Student: The target is the DUF86 domain-containing protein from Cruoricaptor ignavus.

Target sequence: MKPEDEARLQHILDSADKILEIYSEVDFRKFSEDWRSQDLMIRHFEIIGEAAKHLSEELRNEYDDVEWRAVMGMRNLLIHQYFEVDVATVWNTVSWDLKPFKQKIEGILAKENKA

Starting minibinder: MSLREGLTPEEREELRKAAEIVLEKLRGGKGGGFISMLRPKFDLLEDVLEVFREFAEEAREDGDEEMVEAYERVVRKAEEIARRRQ

The two are predicted to dock like this:
Amino acid sequence: MKPEDEARLQHILDSADKILEIYSEVDFRKFSEDWRSQDLMIRHFEIIGEAAKHLSEELRNEYDDVEWRAVMGMRNLLIHQYFEVDVATVWNTVSWDLKPFKQKIEGILAKENKA
Amino acid sequence: MSLREGLTPEEREELRKAAEIVLEKLRGGKGGGFISMLRPKFDLLEDVLEVFREFAEEAREDGDEEMVEAYERVVRKAEEIARRRQ
Repeated sequence: MKPEDEARLQHILDSADKILEIYSEVDFRKFSEDWRSQDLMIRHFEIIGEAAKHLSEELRNEYDDVEWRAVMGMRNLLIHQYFEVDVATVWNTVSWDLKPFKQKIEGILAKENKA
Repeated sequence: MSLREGLTPEEREELRKAAEIVLEKLRGGKGGGFISMLRPKFDLLEDVLEVFREFAEEAREDGDEEMVEAYERVVRKAEEIARRRQ
């Protein structure tokens, strides 16, 4: 695995951990009333998508069970103010999609470090 | 009407339907909710044209023909609306 790809995967994990930290510190009611927490989560989703975009094609093709297209497309849509974010769906995405996605990224790092 | 005039409710709905195809293809059928947090909010025809042309060009550079087609559907709808306004 290229050093650049390893660094990008670690950036993804760091941002996923920031989102999970916010998720653990508040409940949905508090989150829905707090634009700062909302913006912080969204910012880290953007970082995840940007890091995924800069991974090598070789890595993304090898691990094609990961939602790379969705995550990269999410970042493109988030940085343009012509898509709005559904706060309740952001909250649910953490448990339903981000946690499984994080586990896949951890699995990549574990596999590549053993190879 | 100019491209800078706001979209009508009917025009927004036409564009929303085209954009749903973009969202479906980005999800890739894997049930990812990452895209589900996003809803189209189109205000100005000029902005839709600018942004989706940029997305199509980026997808073309990446060789992602499926996403090129999806983004271009939105562009074509916006161009149709622009022609009706003339």

Tutor: Every structure and binding outcome here is a computational prediction, not a measurement.

Student: The first step is V51L in the binder. Is it predicted to bind more tightly or more loosely than the starting design?

Tutor: Neither; about as well, so V51 stays. Valine and leucine at this third-helix position both rest against the target's H80 and Y82, and the extra carbon finds no new partner.

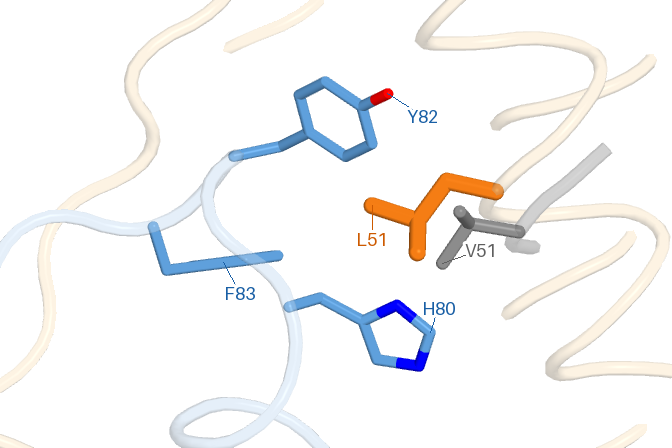
V51L near target H80, Y82 and F83, with the old side chain gray, the new one orange and target residues blue. The close-ups each come from a single predicted structure, whose polar contacts are dashed; the text counts only contacts that most of the models share.

Student: Claim: K30E with M37N binds about as well as the best design so far. True or false?

Tutor: False; predicted binding is worse, so both are dropped. The binder's M37, in its second helix, lies among target F45, M74, T89, V90 and T93. Of these, the shorter, polar asparagine keeps only T89. In the preceding loop, E30 loses lysine's hydrogen bond to the backbone of target D64. Either loss could be responsible.

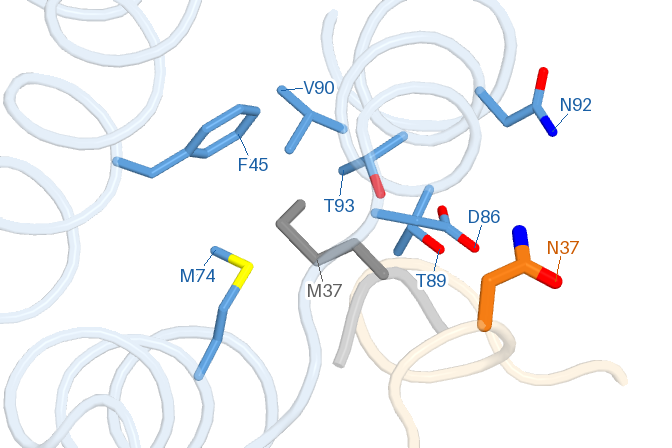
M37N with target F45, M74, D86, T89, V90 and T93.

Student: What does I35V do to the strength of the complex?

Tutor: Nothing notable in the prediction, so I35 stays. This second-helix isoleucine touches target A70 and M74. Valine keeps only M74, which suggests the A70 contact is dispensable.

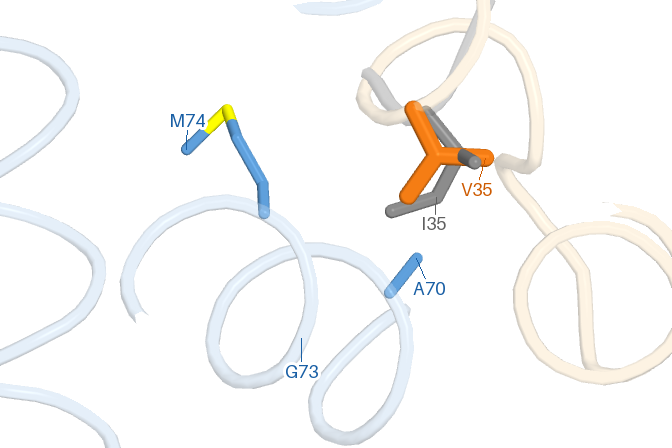
I35V with target A70, G73 and M74.

Student: Give me a call on D47N: keep, cut or indifferent?

Tutor: Indifferent; computed binding is flat, and D47 remains. From the third helix, both side chains lie against target Y82 and hydrogen-bond to it, so the negative charge seems unnecessary.

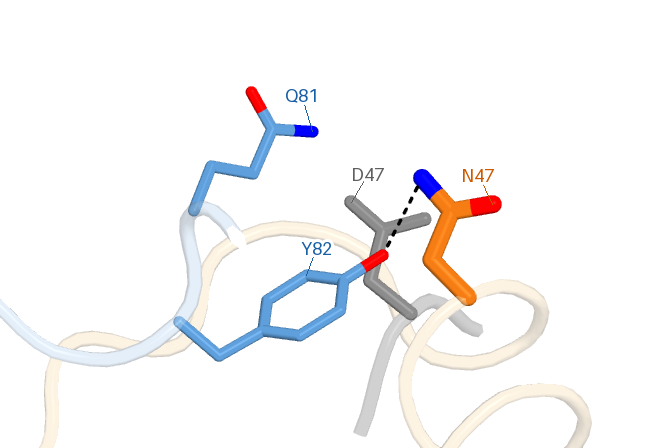
D47N beside target Q81 and Y82.

Student: Is binding diminished with F34Y?

Tutor: No, it is predicted to be about the same, and F34 stays. This second-helix ring nestles among target F45, V71, M74, T93, D97, L98 and F101. Tyrosine gives up L98 and F101 but touches E67 and hydrogen-bonds to the backbone of D97, perhaps an even trade.

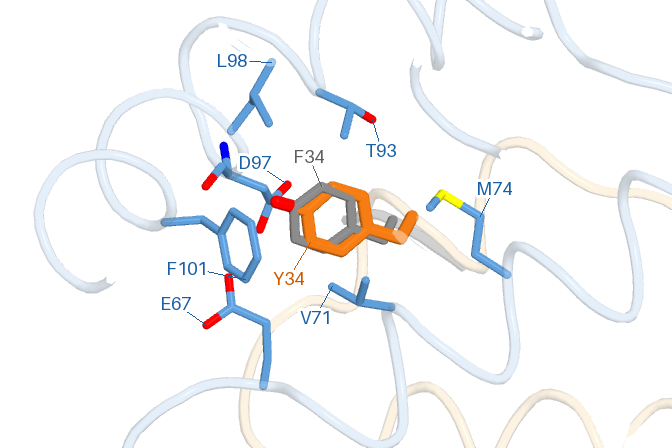
F34Y among target E67, V71, M74, T93, D97, L98 and F101.

Student: Where does M67R stand relative to the best design so far?

Tutor: Behind it in predicted binding, so it is dropped. The fourth-helix methionine leans on target R69, whereas arginine hardly reaches it. Binder K25 and L26 also lose contacts in that area. Placing one positive charge beside another is a plausible cause.

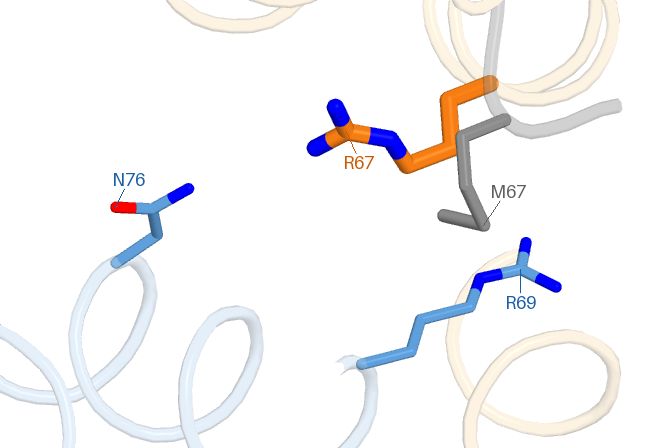
M67R with target R69 and N76.

Student: Does S36L bind more tightly or more loosely?

Tutor: More loosely, the prediction says, so S36 stays. Serine and leucine at this second-helix position only graze target T89, and the contacts don't explain the decline.

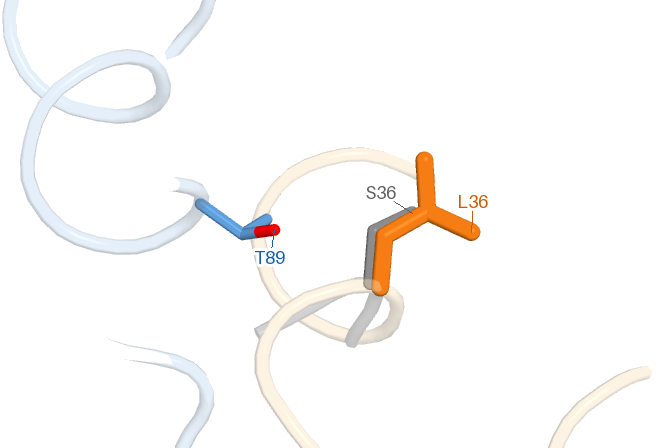
S36L beside target T89.

Student: Claim: M37S with R39D binds about as well as the best design so far. True or false?

Tutor: False; it is predicted to be far worse and is discarded. No reliable bound arrangement emerges, so the new contacts are unknown. Serine is probably too small to replace methionine's hydrophobic packing. Binder R39, on a strand, forms a salt bridge with target D86, which aspartate would be expected to repel. The two effects can't be separated.

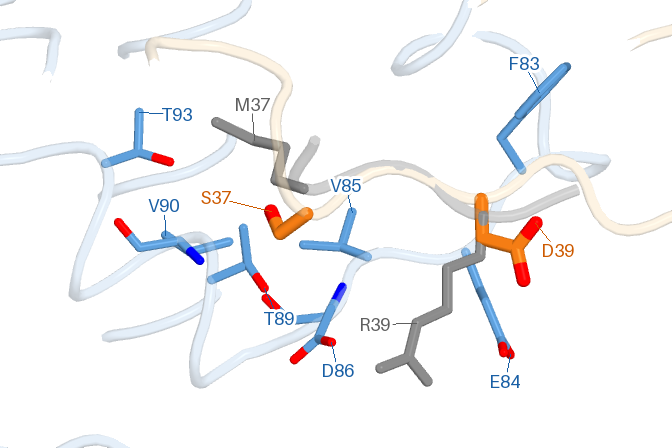
M37S and R39D laid onto the earlier design's pose, with target F83 through D86, T89, V90 and T93.

Student: What does L38V do to the strength of the complex?

Tutor: It strengthens the modelled complex, making this the best design so far. On the binder's strand, leucine touches target M74, L77, L78 and F83, while valine keeps L77 and L78. Around it, binder I35 gains target G73, M37 gains L78 and F55 gains F83. Valine favors strand geometry and may let its neighbors settle closer.

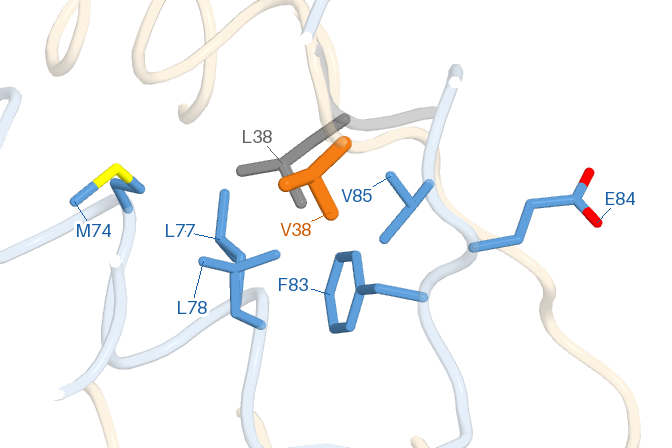
L38V with target M74, L77, L78, F83, E84 and V85.

Student: Keep, cut or indifferent on D64Q?

Tutor: Cut; predicted binding worsens. The binder's D64, in a loop, makes a salt bridge with target R69. Neutral glutamine loses it and only brushes target M72, so the charge pairing probably matters.

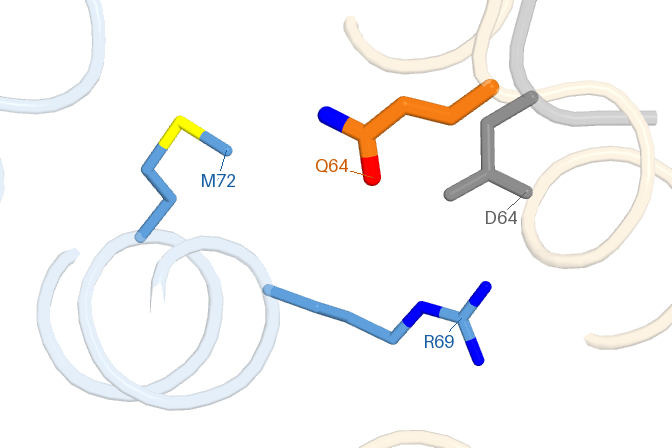
D64Q with target R69 and M72.

Student: Is binding diminished by S36D together with D47Q?

Tutor: No, it is predicted to be enhanced, and both join the best design so far. Binder D36 still only grazes target T89, and Q47 lies against target Y82 without aspartate's hydrogen bond. The gains appear nearby: binder V38 reaches target V85, K41 forms a salt bridge with E84, and F42 meets Y82. Neither substitution can take the credit alone.

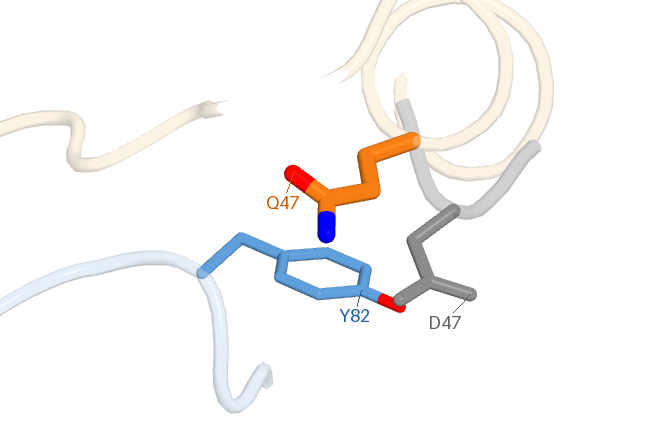
D47Q beside target Y82.

Student: Where does L23Y stand against that design?

Tutor: Behind it in the prediction, so L23 stays. This first-helix leucine scarcely touches target L77, and tyrosine adds only a glancing contact with F83. Other contacts reshuffle, including loss of the hydrogen bond from binder K25 to target R69. The bulkier ring may nudge the helix out of place.

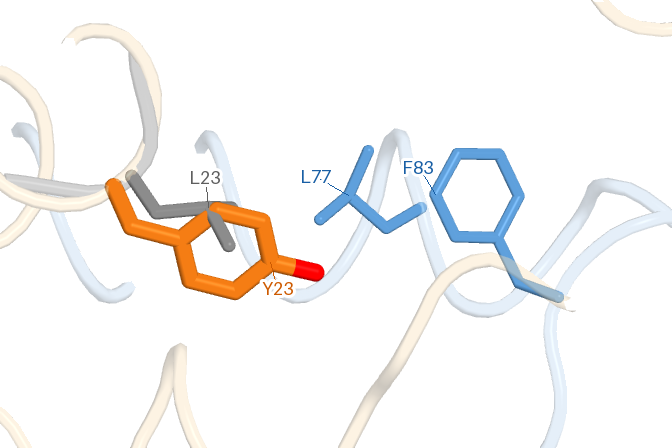
L23Y with target L77 and F83.

Student: Does D62E bind more tightly or more loosely?

Tutor: Neither; computed binding is about the same, and D62 stays. The third-helix aspartate forms a salt bridge with target K53, while the longer glutamate hardly meets it. That bridge seems to contribute little.

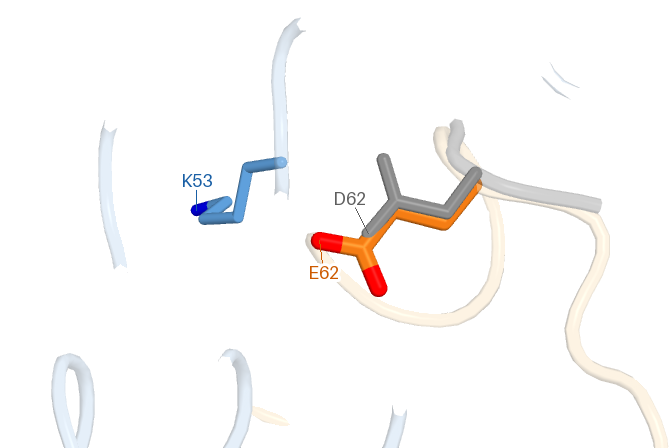
D62E beside target K53.

Student: Claim: K25L with G32S binds about as well as the best design so far. True or false?

Tutor: False; predicted binding is far worse, and both are dropped. In the first helix, L25 touches target A70 in place of K25's backbone hydrogen bond with target R69. The loop's G32 skims target D97, but serine has no lasting contact. The whole binder shifts, with its L26 leaving target R69 and G73 and its L7 and E11 meeting Y82. The loop may need glycine's flexibility, though either substitution could be the cause.

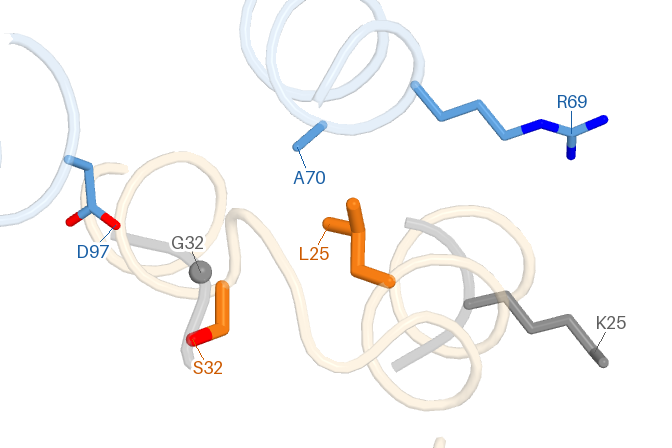
K25L and G32S with target R69, A70 and D97.

Student: What does R39K do to the strength of the complex?

Tutor: Nothing notable is predicted, so R39 stays. Lysine preserves both the salt bridge to target D86 and the strand's backbone hydrogen bond with target E84.

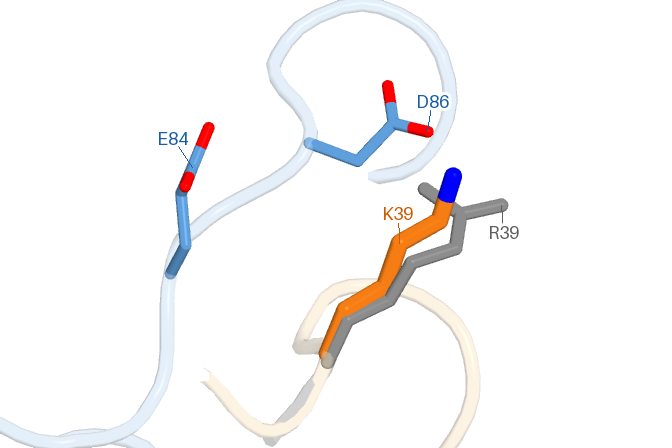
R39K with target E84 and D86.

Student: Your call on A19I: keep, cut or indifferent?

Tutor: Keep; predicted binding improves, giving a new best design so far. Neither residue at this first-helix position makes steady contact with the target, so the contacts offer no explanation. Isoleucine might fill out the binder's own core, but that is a guess.

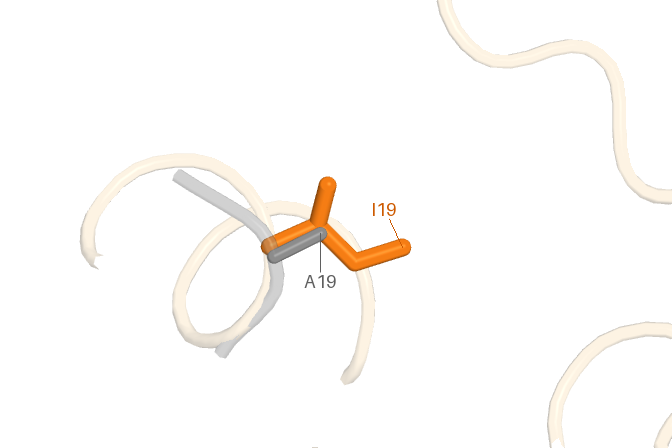
A19I, with no target residue close enough to be drawn.

Student: With I19 in place, is binding diminished by R39K?

Tutor: No, it is about level in the prediction, and R39 again stays. This time lysine loses the packing and salt bridge with target D86, keeping only the backbone bond to E84. That bridge therefore looks optional, and its loss alone is unlikely to explain the M37S and R39D result.

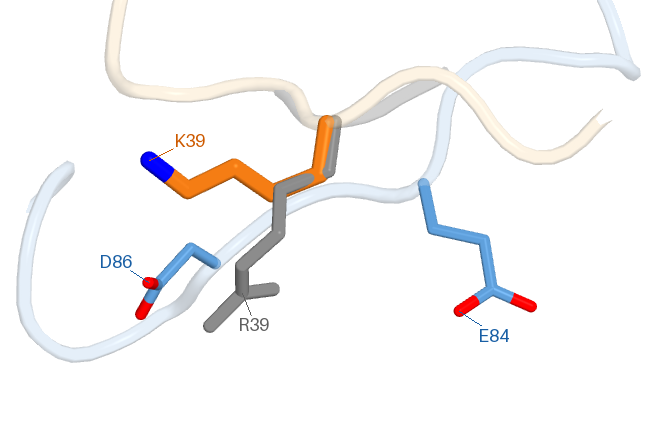
R39K in the I19 design, with target E84 and D86.

Student: Where does V38F with Q47D stand relative to the best design so far?

Tutor: Level with it in predicted binding, so neither is adopted. Phenylalanine keeps target L77, L78, F83 and V85 and trades E84 for M74, while D47 regains its hydrogen bond to target Y82. However, binder M37 loses target F45 and M74, and I35 loses L77. The ring may gain its place at its neighbors' expense.

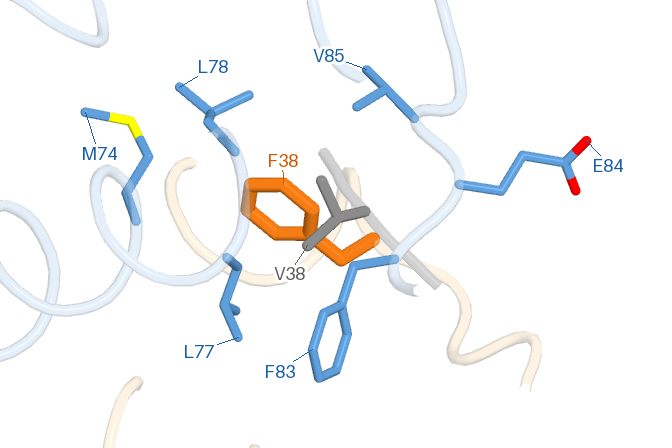
V38F with target M74, L77, L78, F83, E84 and V85.

Student: Does F42H bind more tightly or more loosely?

Tutor: More loosely, by prediction, so F42 stays. From the loop after the strand, phenylalanine lies against target Y82 and F83, whereas histidine holds no steady contact. Binder Q47 and V51 also lose Y82, though I19 and P40 pick it up. This aromatic patch seems to prefer the less polar ring.

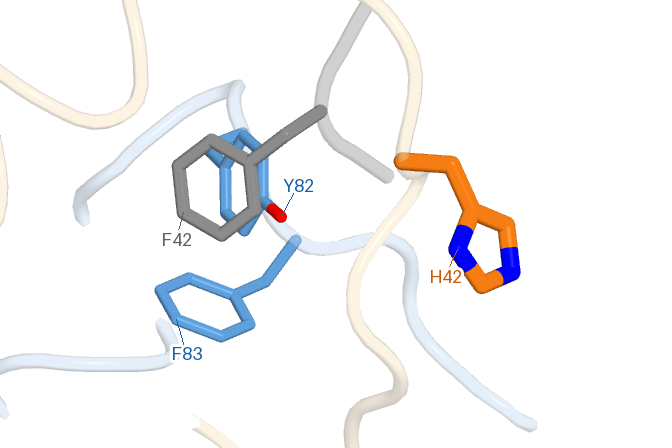
F42H with target Y82 and F83.

Student: Which design comes out best overall?

Tutor: The one carrying A19I, S36D, L38V and D47Q. It is predicted to bind far better than the start, with a confidently modelled interface.

Final sequence: MSLREGLTPEEREELRKAIEIVLEKLRGGKGGGFIDMVRPKFDLLEQVLEVFREFAEEAREDGDEEMVEAYERVVRKAEEIARRRQ

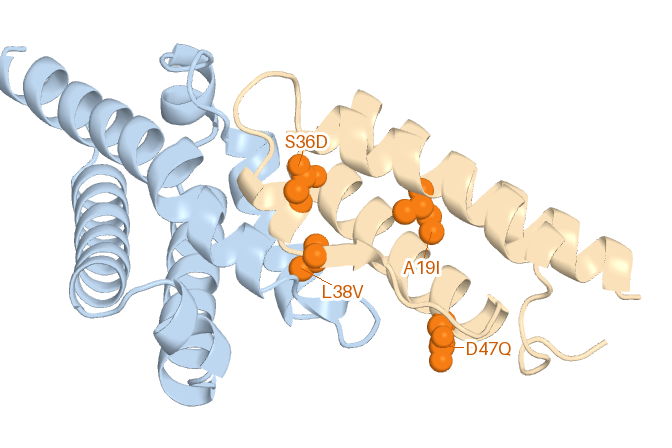
The final complex, with the target pale blue, the binder pale orange and side chains that differ from the start as orange spheres.

Student: So what does this target want from a binder?

Tutor: The predictions favor a hydrophobic center. An aromatic at binder position 34, phenylalanine or tyrosine, sits against target F45, V71 and M74. Methionine at 37 reaches F45, M74 and V90, and valine at 38 suits L77 and L78 better than leucine does. Binder R39 and K41 pair through the backbone with target E84 and Y82, with lysine also acceptable at 39.

Around that center, they favor phenylalanine at 42 against target Y82 and F83, and an acid at 64 and methionine at 67 beside target R69. Binder L26 and F55 also pack into the interface, though neither is varied. Isoleucine at 19 helps without direct contact, and D36 and Q47 help as a pair. Positions 35, 51 and 62 tolerate conservative substitutions.

The predictions argue against arginine at 67, glutamine at 64, histidine at 42, tyrosine at 23 and leucine at 36. They also disfavor K25L with G32S, and both pairs that put a short polar residue in place of M37.